A phenylalanine on a β-strand of the target, a DUF4286 domain-containing protein, sits in the middle of this site, with a strand and a helix of an 86-residue minibinder both resting against it.

Target sequence: MIIFNTTYHADNARKDEFIGWLKESYIPTVLEHGLLQEPQLTRIFADNEEEGTSLSLQFKSPDTQALERWHEECGEALLAEMQKRFGDQVLGFSTLLEVIDL

Starting binder: SAYYLLSTVFFTPINLVEKGDLIIVERWFLLYDEDSELSAEEQKEVAREDMKEFAKELRKKAKKYEDPHLNILVDLLQDWFESVLQ

Here is the predicted structure of the unmutated complex.
């Protein structure tokens, strides 16, 4: 089980539009593709909120192969669309975590 | 077994927005290796130094591309990485 986390930082002027796009376009597109599931979108409390808004979007993937396939088939196009819509007003990092059973 | 973390950083510098260029920088971090001669605590310290080196590389890119927003993102990444090591 893999957790795919993306942390975004969005300009405050565009944050509501960005959240709306994530909820109305990004997340539904990912779920329709089907390899990633169980989305969780959260706001990160940070000391630099005057400069922007930080968000975390997480999905679950069954393994690294499914995530690589999702990236090629879906993720690259979504990232390109994000760049076209928001340019330098949204940036982020993604991290890949393996779930360790307890 | 060994446990890794992949970090993928993406950004568009202000001077490249019209070109549509997206810069992607990736790095694998070894968090724990069962077969290592190092203790778990020593391995965490190696991982911290590795993240410091990656952050340094990213801050050099922030200067190169004149993109101070990338410095904010590097701060977020370092905070997140430390929380993972806890």
């Amino acid at each position: 089980m893999i957790i795919f986390n993306t942390t975004y930082h969005a300009d405050n002027a565009r944050k509501d539009e960005f959240i709306g796009w994530l909820k109305e376009s990004y997340i539904p597109t990912v779920l329709e593709h089907g390899l990633l599931q169980e989305p969780q979108l959260t706001r990160i409390f940070a000391d630099n909120e005057e400069e922007g808004t930080s968000l975390s979007l997480q999905f679950k993937s069954p393994d690294t192969q499914a995530l690589e396939r999702w990236h090629e088939e879906c993720g690259e196009a979504l990232l390109a669309e994000m760049q076209k819509r928001f340019g330098d007003q949204v940036l982020g990092f993604s991290t890949l975590l393996e779930v360790i059973d307890l | 077994s060994a446990y890794y973390l992949l970090s993928t950083v993406f950004f568009t510098p202000i001077n490249l927005v019209e070109k549509g260029d997206l810069i992607i920088v990736e790095r694998w971090f070894l968090l724990y290796d069962e077969d290592s001669e190092l203790s778990a605590e020593e391995q965490k310290e190696v991982a911290r130094e590795d993240m410091k080196e990656f952050a340094k590389e990213l801050r050099k890119k922030a200067k190169k591309y004149e993109d101070p927003h990338l410095n904010i993102l590097v701060d977020l990444l370092q905070d997140w990485f430390e929380s993972v090591l806890q």

All structures and binding effects described here were predicted by computation, and none was measured.

That phenylalanine is Phe93. In the starting model, the binder's first strand made backbone hydrogen bonds to target Gly92, Ser94 and Leu96, while its second helix covered the intervening side chains, Leu91, Phe93 and Thr95. Binder loop residues reached toward target Gln83 and Asp88. Each variant was compared with the best design so far, called the parent, and every replacement was in the binder.

## Variant 1: V17R

V17R appeared detrimental to predicted binding. The binder's loop residue Val17 had rested against target Asp88. Arginine might have paired with that carboxylate, but no reliable complex emerged, perhaps because the long side chain fitted poorly there. Valine stayed.

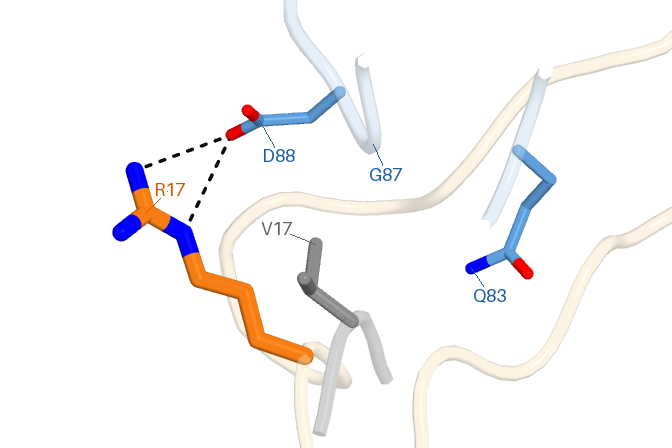
V17R beside target Gln83, Gly87 and Asp88, with the old side chain in gray, the new one in orange and target residues in blue. Throughout, dashed lines are the polar contacts of just the one model drawn; the text counts only contacts that most of the models share.

## Variant 2: T12H

Within the binder, T12H decreased predicted affinity for the target. Thr12, in the loop after the first strand, had touched target Gln83. The variant could not be placed with confidence, so crowding by the imidazole ring is only a possible explanation. It was dropped.

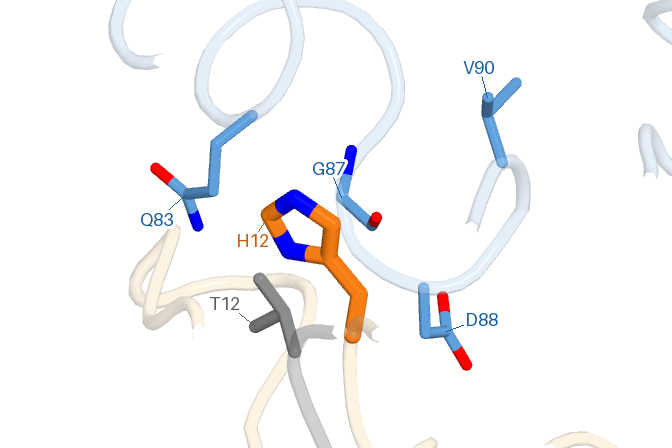
T12H laid onto the parent's pose, near target Gln83, Gly87, Asp88 and Val90.

## Variant 3: L77E

With L77E, the binder was predicted to hold the target less firmly. Leu77, on the second helix, had packed against target Phe93. Glutamate gave no dependable binding mode, plausibly because burying a carboxylate against an aromatic ring costs hydration without supplying a polar partner. Leucine was kept.

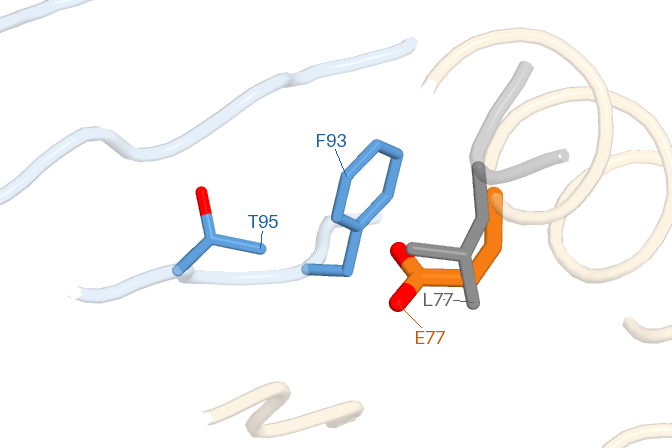
L77E beside target Phe93 and Thr95.

## Variant 4: L77F+W80T

L77F+W80T was expected to leave the binder about as able to bind the target. Binder Phe77 still met target Phe93, as did Thr80, but the short threonine lacked tryptophan's reach to Thr95 and Leu97. Elsewhere, binder Thr12 gained target Gly87, binder Tyr3 lost target Ile100, and binder Leu6 lost its backbone bond to target Leu96. The replacements may have been individually neutral or may have offset each other. Neither was retained.

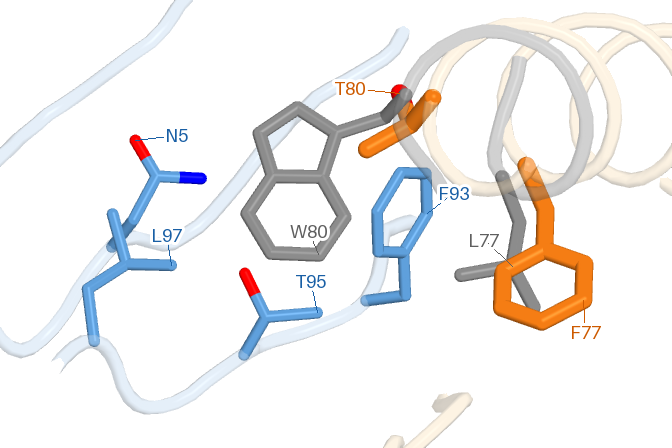
L77F+W80T with target Asn5, Phe93, Thr95 and Leu97.

## Variant 5: F10I

F10I appeared to harm modelled binding. Phe10, on the binder's first strand, had nestled among target Thr6, Tyr8, Leu79, Leu91, Gly92 and Phe93, with its backbone bonded to Gly92. The variant had no trustworthy pose and was discarded. Shorter, β-branched isoleucine probably could not fill the space the ring had occupied.

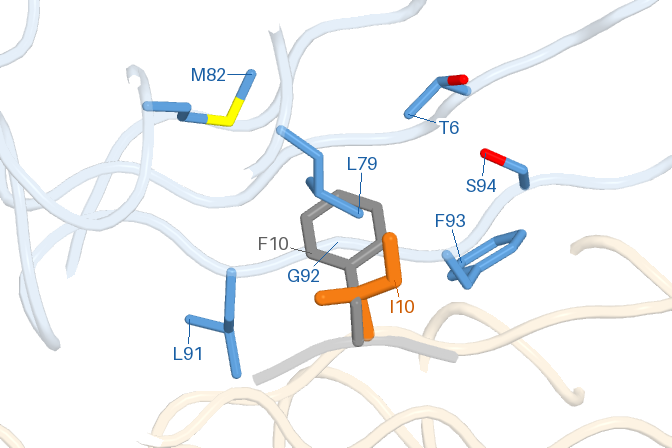
F10I laid onto the parent's pose, among target Thr6, Leu79, Met82, Leu91 and Phe93.

## Variant 6: H69K

The H69K replacement increased the binder's computed affinity. His69, on the second helix, had simply leaned on target Leu91. Lysine formed salt bridges with target Asp11 and Asp88 and a hydrogen bond to the Asp88 backbone. Its flexible reach and dependable positive charge likely suited this acidic corner better than a mostly neutral histidine. This became the parent.

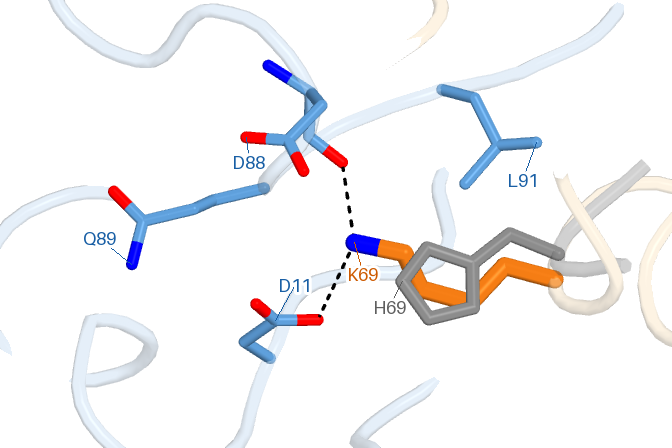
H69K with target Asp11, Asp88, Gln89 and Leu91.

## Variant 7: T12Y

With T12Y, the modelled binder held the target far less firmly. In this parent, Thr12 lay against target Gln83 and Gly87, whereas tyrosine yielded no convincing complex. Together with the histidine result, this suggested too little room for a ring, and threonine remained.

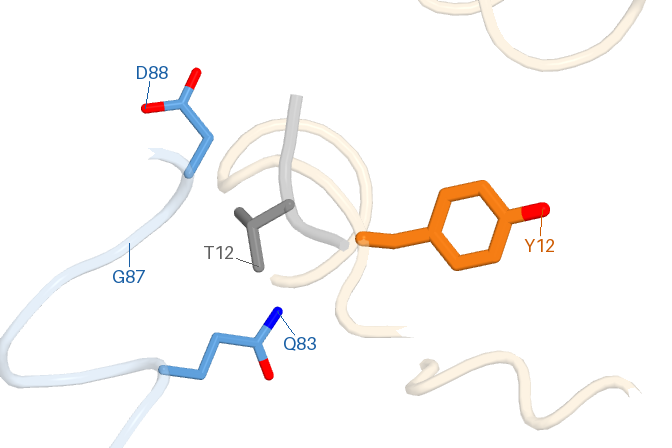
T12Y near target Gln83, Gly87 and Asp88.

## Variant 8: L70F

L70F was predicted to leave the binder much less able to bind. Leu70, on the second helix, had contacted target Leu91, and the variant's placement was uncertain. Both side chains are hydrophobic, so the likelier problem was the size and rigidity of the ring. The parent stood.

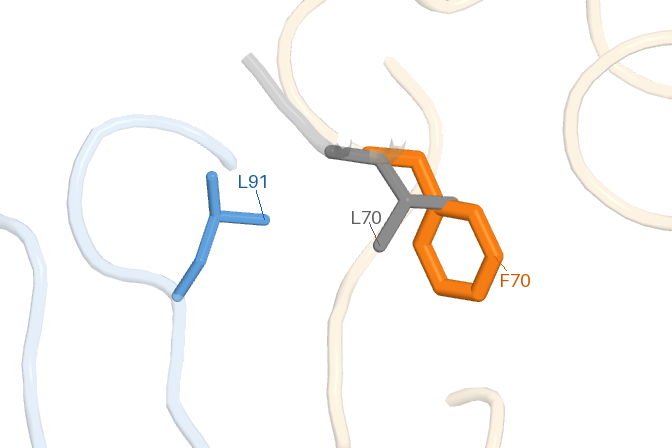
L70F beside target Leu91.

## Variant 9: F10L

F10L appeared strongly detrimental to predicted binding. Binder Phe10 had occupied the same pocket as before, now also touching target Met82, and leucine produced no reliable pose. Since leucine is not β-branched, branching could not explain both this result and F10I. The pocket more probably needed a broad aromatic side chain, and Phe10 was kept.

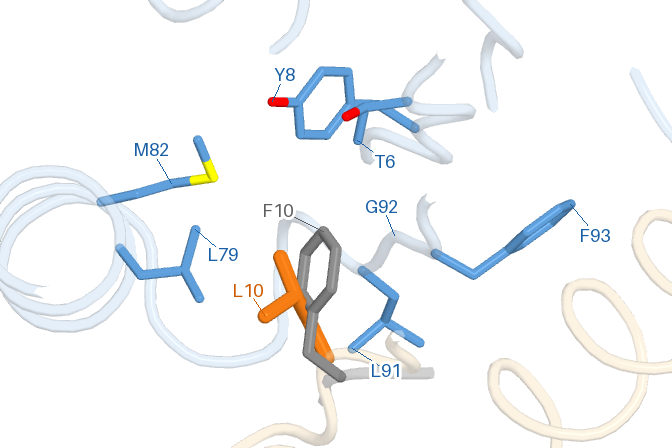
F10L among target Thr6, Tyr8, Leu79, Met82, Leu91 and Phe93.

## Variant 10: W80H

Within the binder, W80H greatly increased predicted affinity. In this parent, Trp80 on the second helix lay against target Thr95 and Leu97. Histidine gave up Leu97, packed against Phe93 and Thr95, and hydrogen-bonded to Thr95. A compact ring with polar nitrogens plausibly matched a surface that was part aromatic and part hydroxyl. The replacement was carried forward.

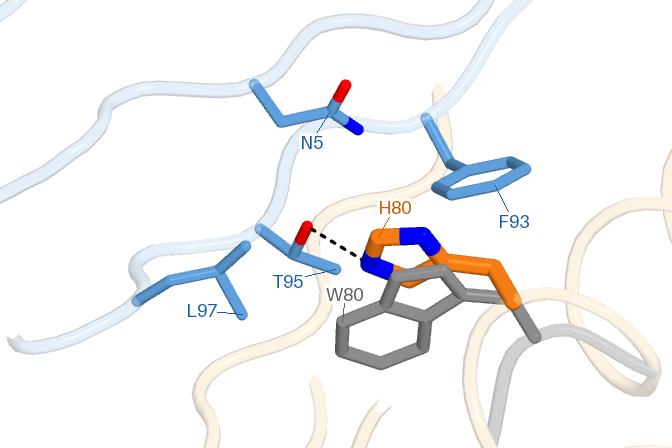
W80H with target Asn5, Phe93, Thr95 and Leu97.

## Variant 11: I14P

With I14P, the binder was computed to hold the target more firmly. This loop position touched target Asp88 both before and after, while binder Lys69 lost its salt bridge to that aspartate. The contacts therefore did not explain the gain, although proline may have steadied the loop. Pro14 joined the parent.

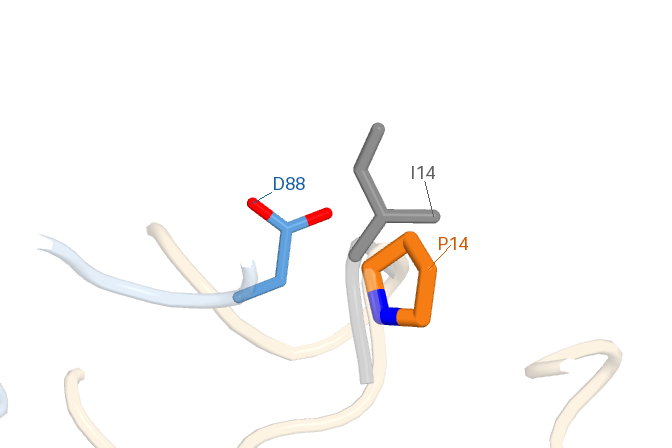
I14P beside target Asp88.

## Variant 12: F11N

F11N was expected to leave the binder far less able to bind. Asparagine, at the end of the first strand, still touched target Leu91 as phenylalanine had, but binder Leu70 lost its contact with that leucine. A small polar amide probably weakened the hydrophobic cluster around it. Phe11 stayed.

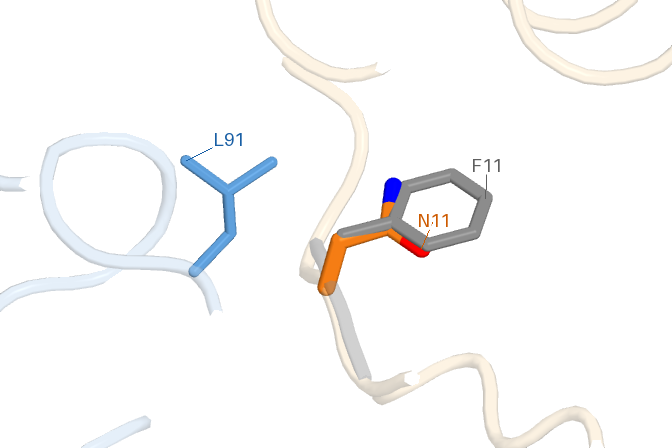
F11N beside target Leu91.

## Variant 13: L6K+D21V

L6K+D21V appeared beneficial to predicted binding. Before and after, the binder's strand position 6 only grazed target Ser94, Thr95 and Leu96, and its loop position 21 only brushed target Gln83. New contacts arose elsewhere, between binder Val17 and target Gly87 and between binder Ile72 and target Asn48. The benefit may thus have been indirect, and neither replacement could be credited alone. Both were carried forward.

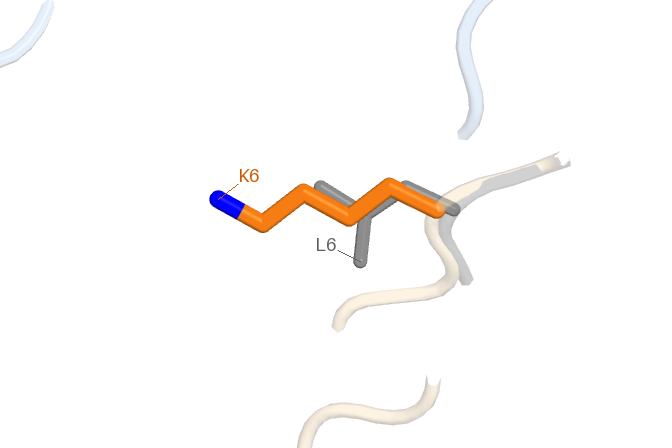
The L6K replacement, with no target residue close enough to be drawn.

## Variant 14: K6Y

The K6Y replacement did not appreciably alter computed affinity. Where lysine had hardly met the target strand, tyrosine packed against Leu96 and made a backbone hydrogen bond to it. The closer contact brought no evident advantage, so the parent kept Lys6.

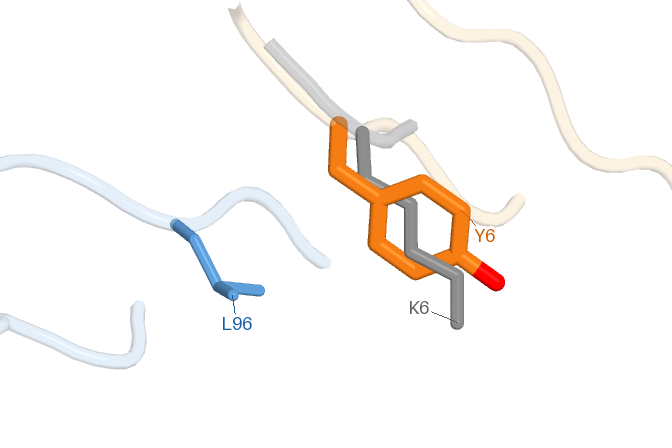
K6Y beside target Leu96.

## Variant 15: T12S

With T12S, the modelled binder held the target about as firmly. Threonine had rested on target Gly87, while serine only skimmed Gln83, Gly87 and Asp88. Binder Val17 also lost target Asp88, and binder Ile72 lost target Asn48. Given the histidine and tyrosine results, small size seemed to matter more here than close packing. Serine was not adopted.

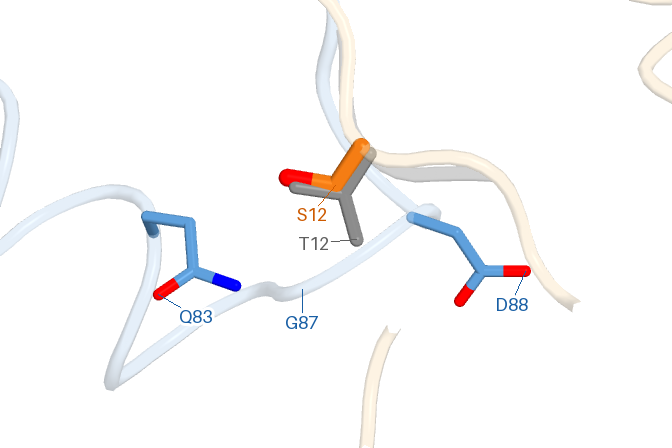
T12S near target Gln83, Gly87 and Asp88.

## Variant 16: K6V+V17S

K6V+V17S was predicted to leave binding about the same. Binder Val6 made the backbone bond to target Leu96. Binder Ser17 gave up valine's contact with target Gly87, but stayed against Asp88 and hydrogen-bonded to its backbone. The polar gains may have balanced the lost packing, though the replacements were not tested separately. The parent was unchanged.

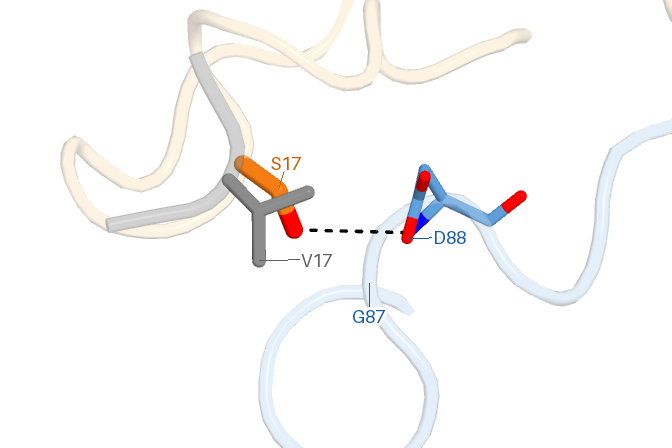
V17S near target Gly87 and Asp88.

## Variant 17: T8R

T8R appeared inconsequential for predicted binding. Threonine and arginine made the same backbone hydrogen bond from the first strand to target Ser94, which probably explained why the side chain mattered little. Binder Ile72 lost target Asn48 without evident cost. Thr8 was retained.

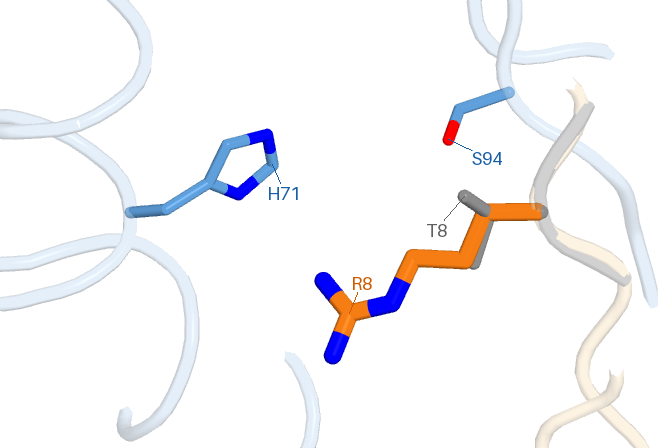
T8R with target His71 and Ser94.

## The resulting design

The best design overall carried L6K+I14P+D21V+H69K+W80H. It was predicted to bind far better than the start, with a confidently modelled interface.

Final binder: SAYYLKSTVFFTPPNLVEKGVLIIVERWFLLYDEDSELSAEEQKEVAREDMKEFAKELRKKAKKYEDPKLNILVDLLQDHFESVLQ

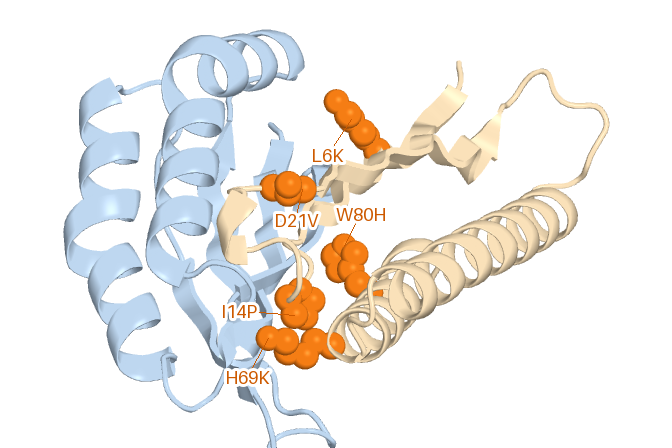
The final complex, with the target in pale blue, the binder in pale orange and side chains that differ from the start as orange spheres.

## What this target wants

The predictions favored a binder strand paired with target Gly92 and Ser94, carrying Phe10 into the pocket lined by target Tyr8, Leu79, Met82 and Phe93. Beside it, they favored hydrophobic cover for target Leu91 and Phe93, supplied by binder Phe11, Leu70, Leu73 and Leu77. At the margins of that patch, polar partners did well: binder Lys69 for target Asp11 and the Asp88 backbone, and binder His80 for target Thr95.

In the binder's loop, the models preferred a small residue at position 12 and proline over isoleucine at 14, while strand positions 6 and 8 tolerated quite different side chains. They argued against isoleucine or leucine at 10, asparagine at 11, rings at 12 or 70, arginine at 17 and a negative charge at 77.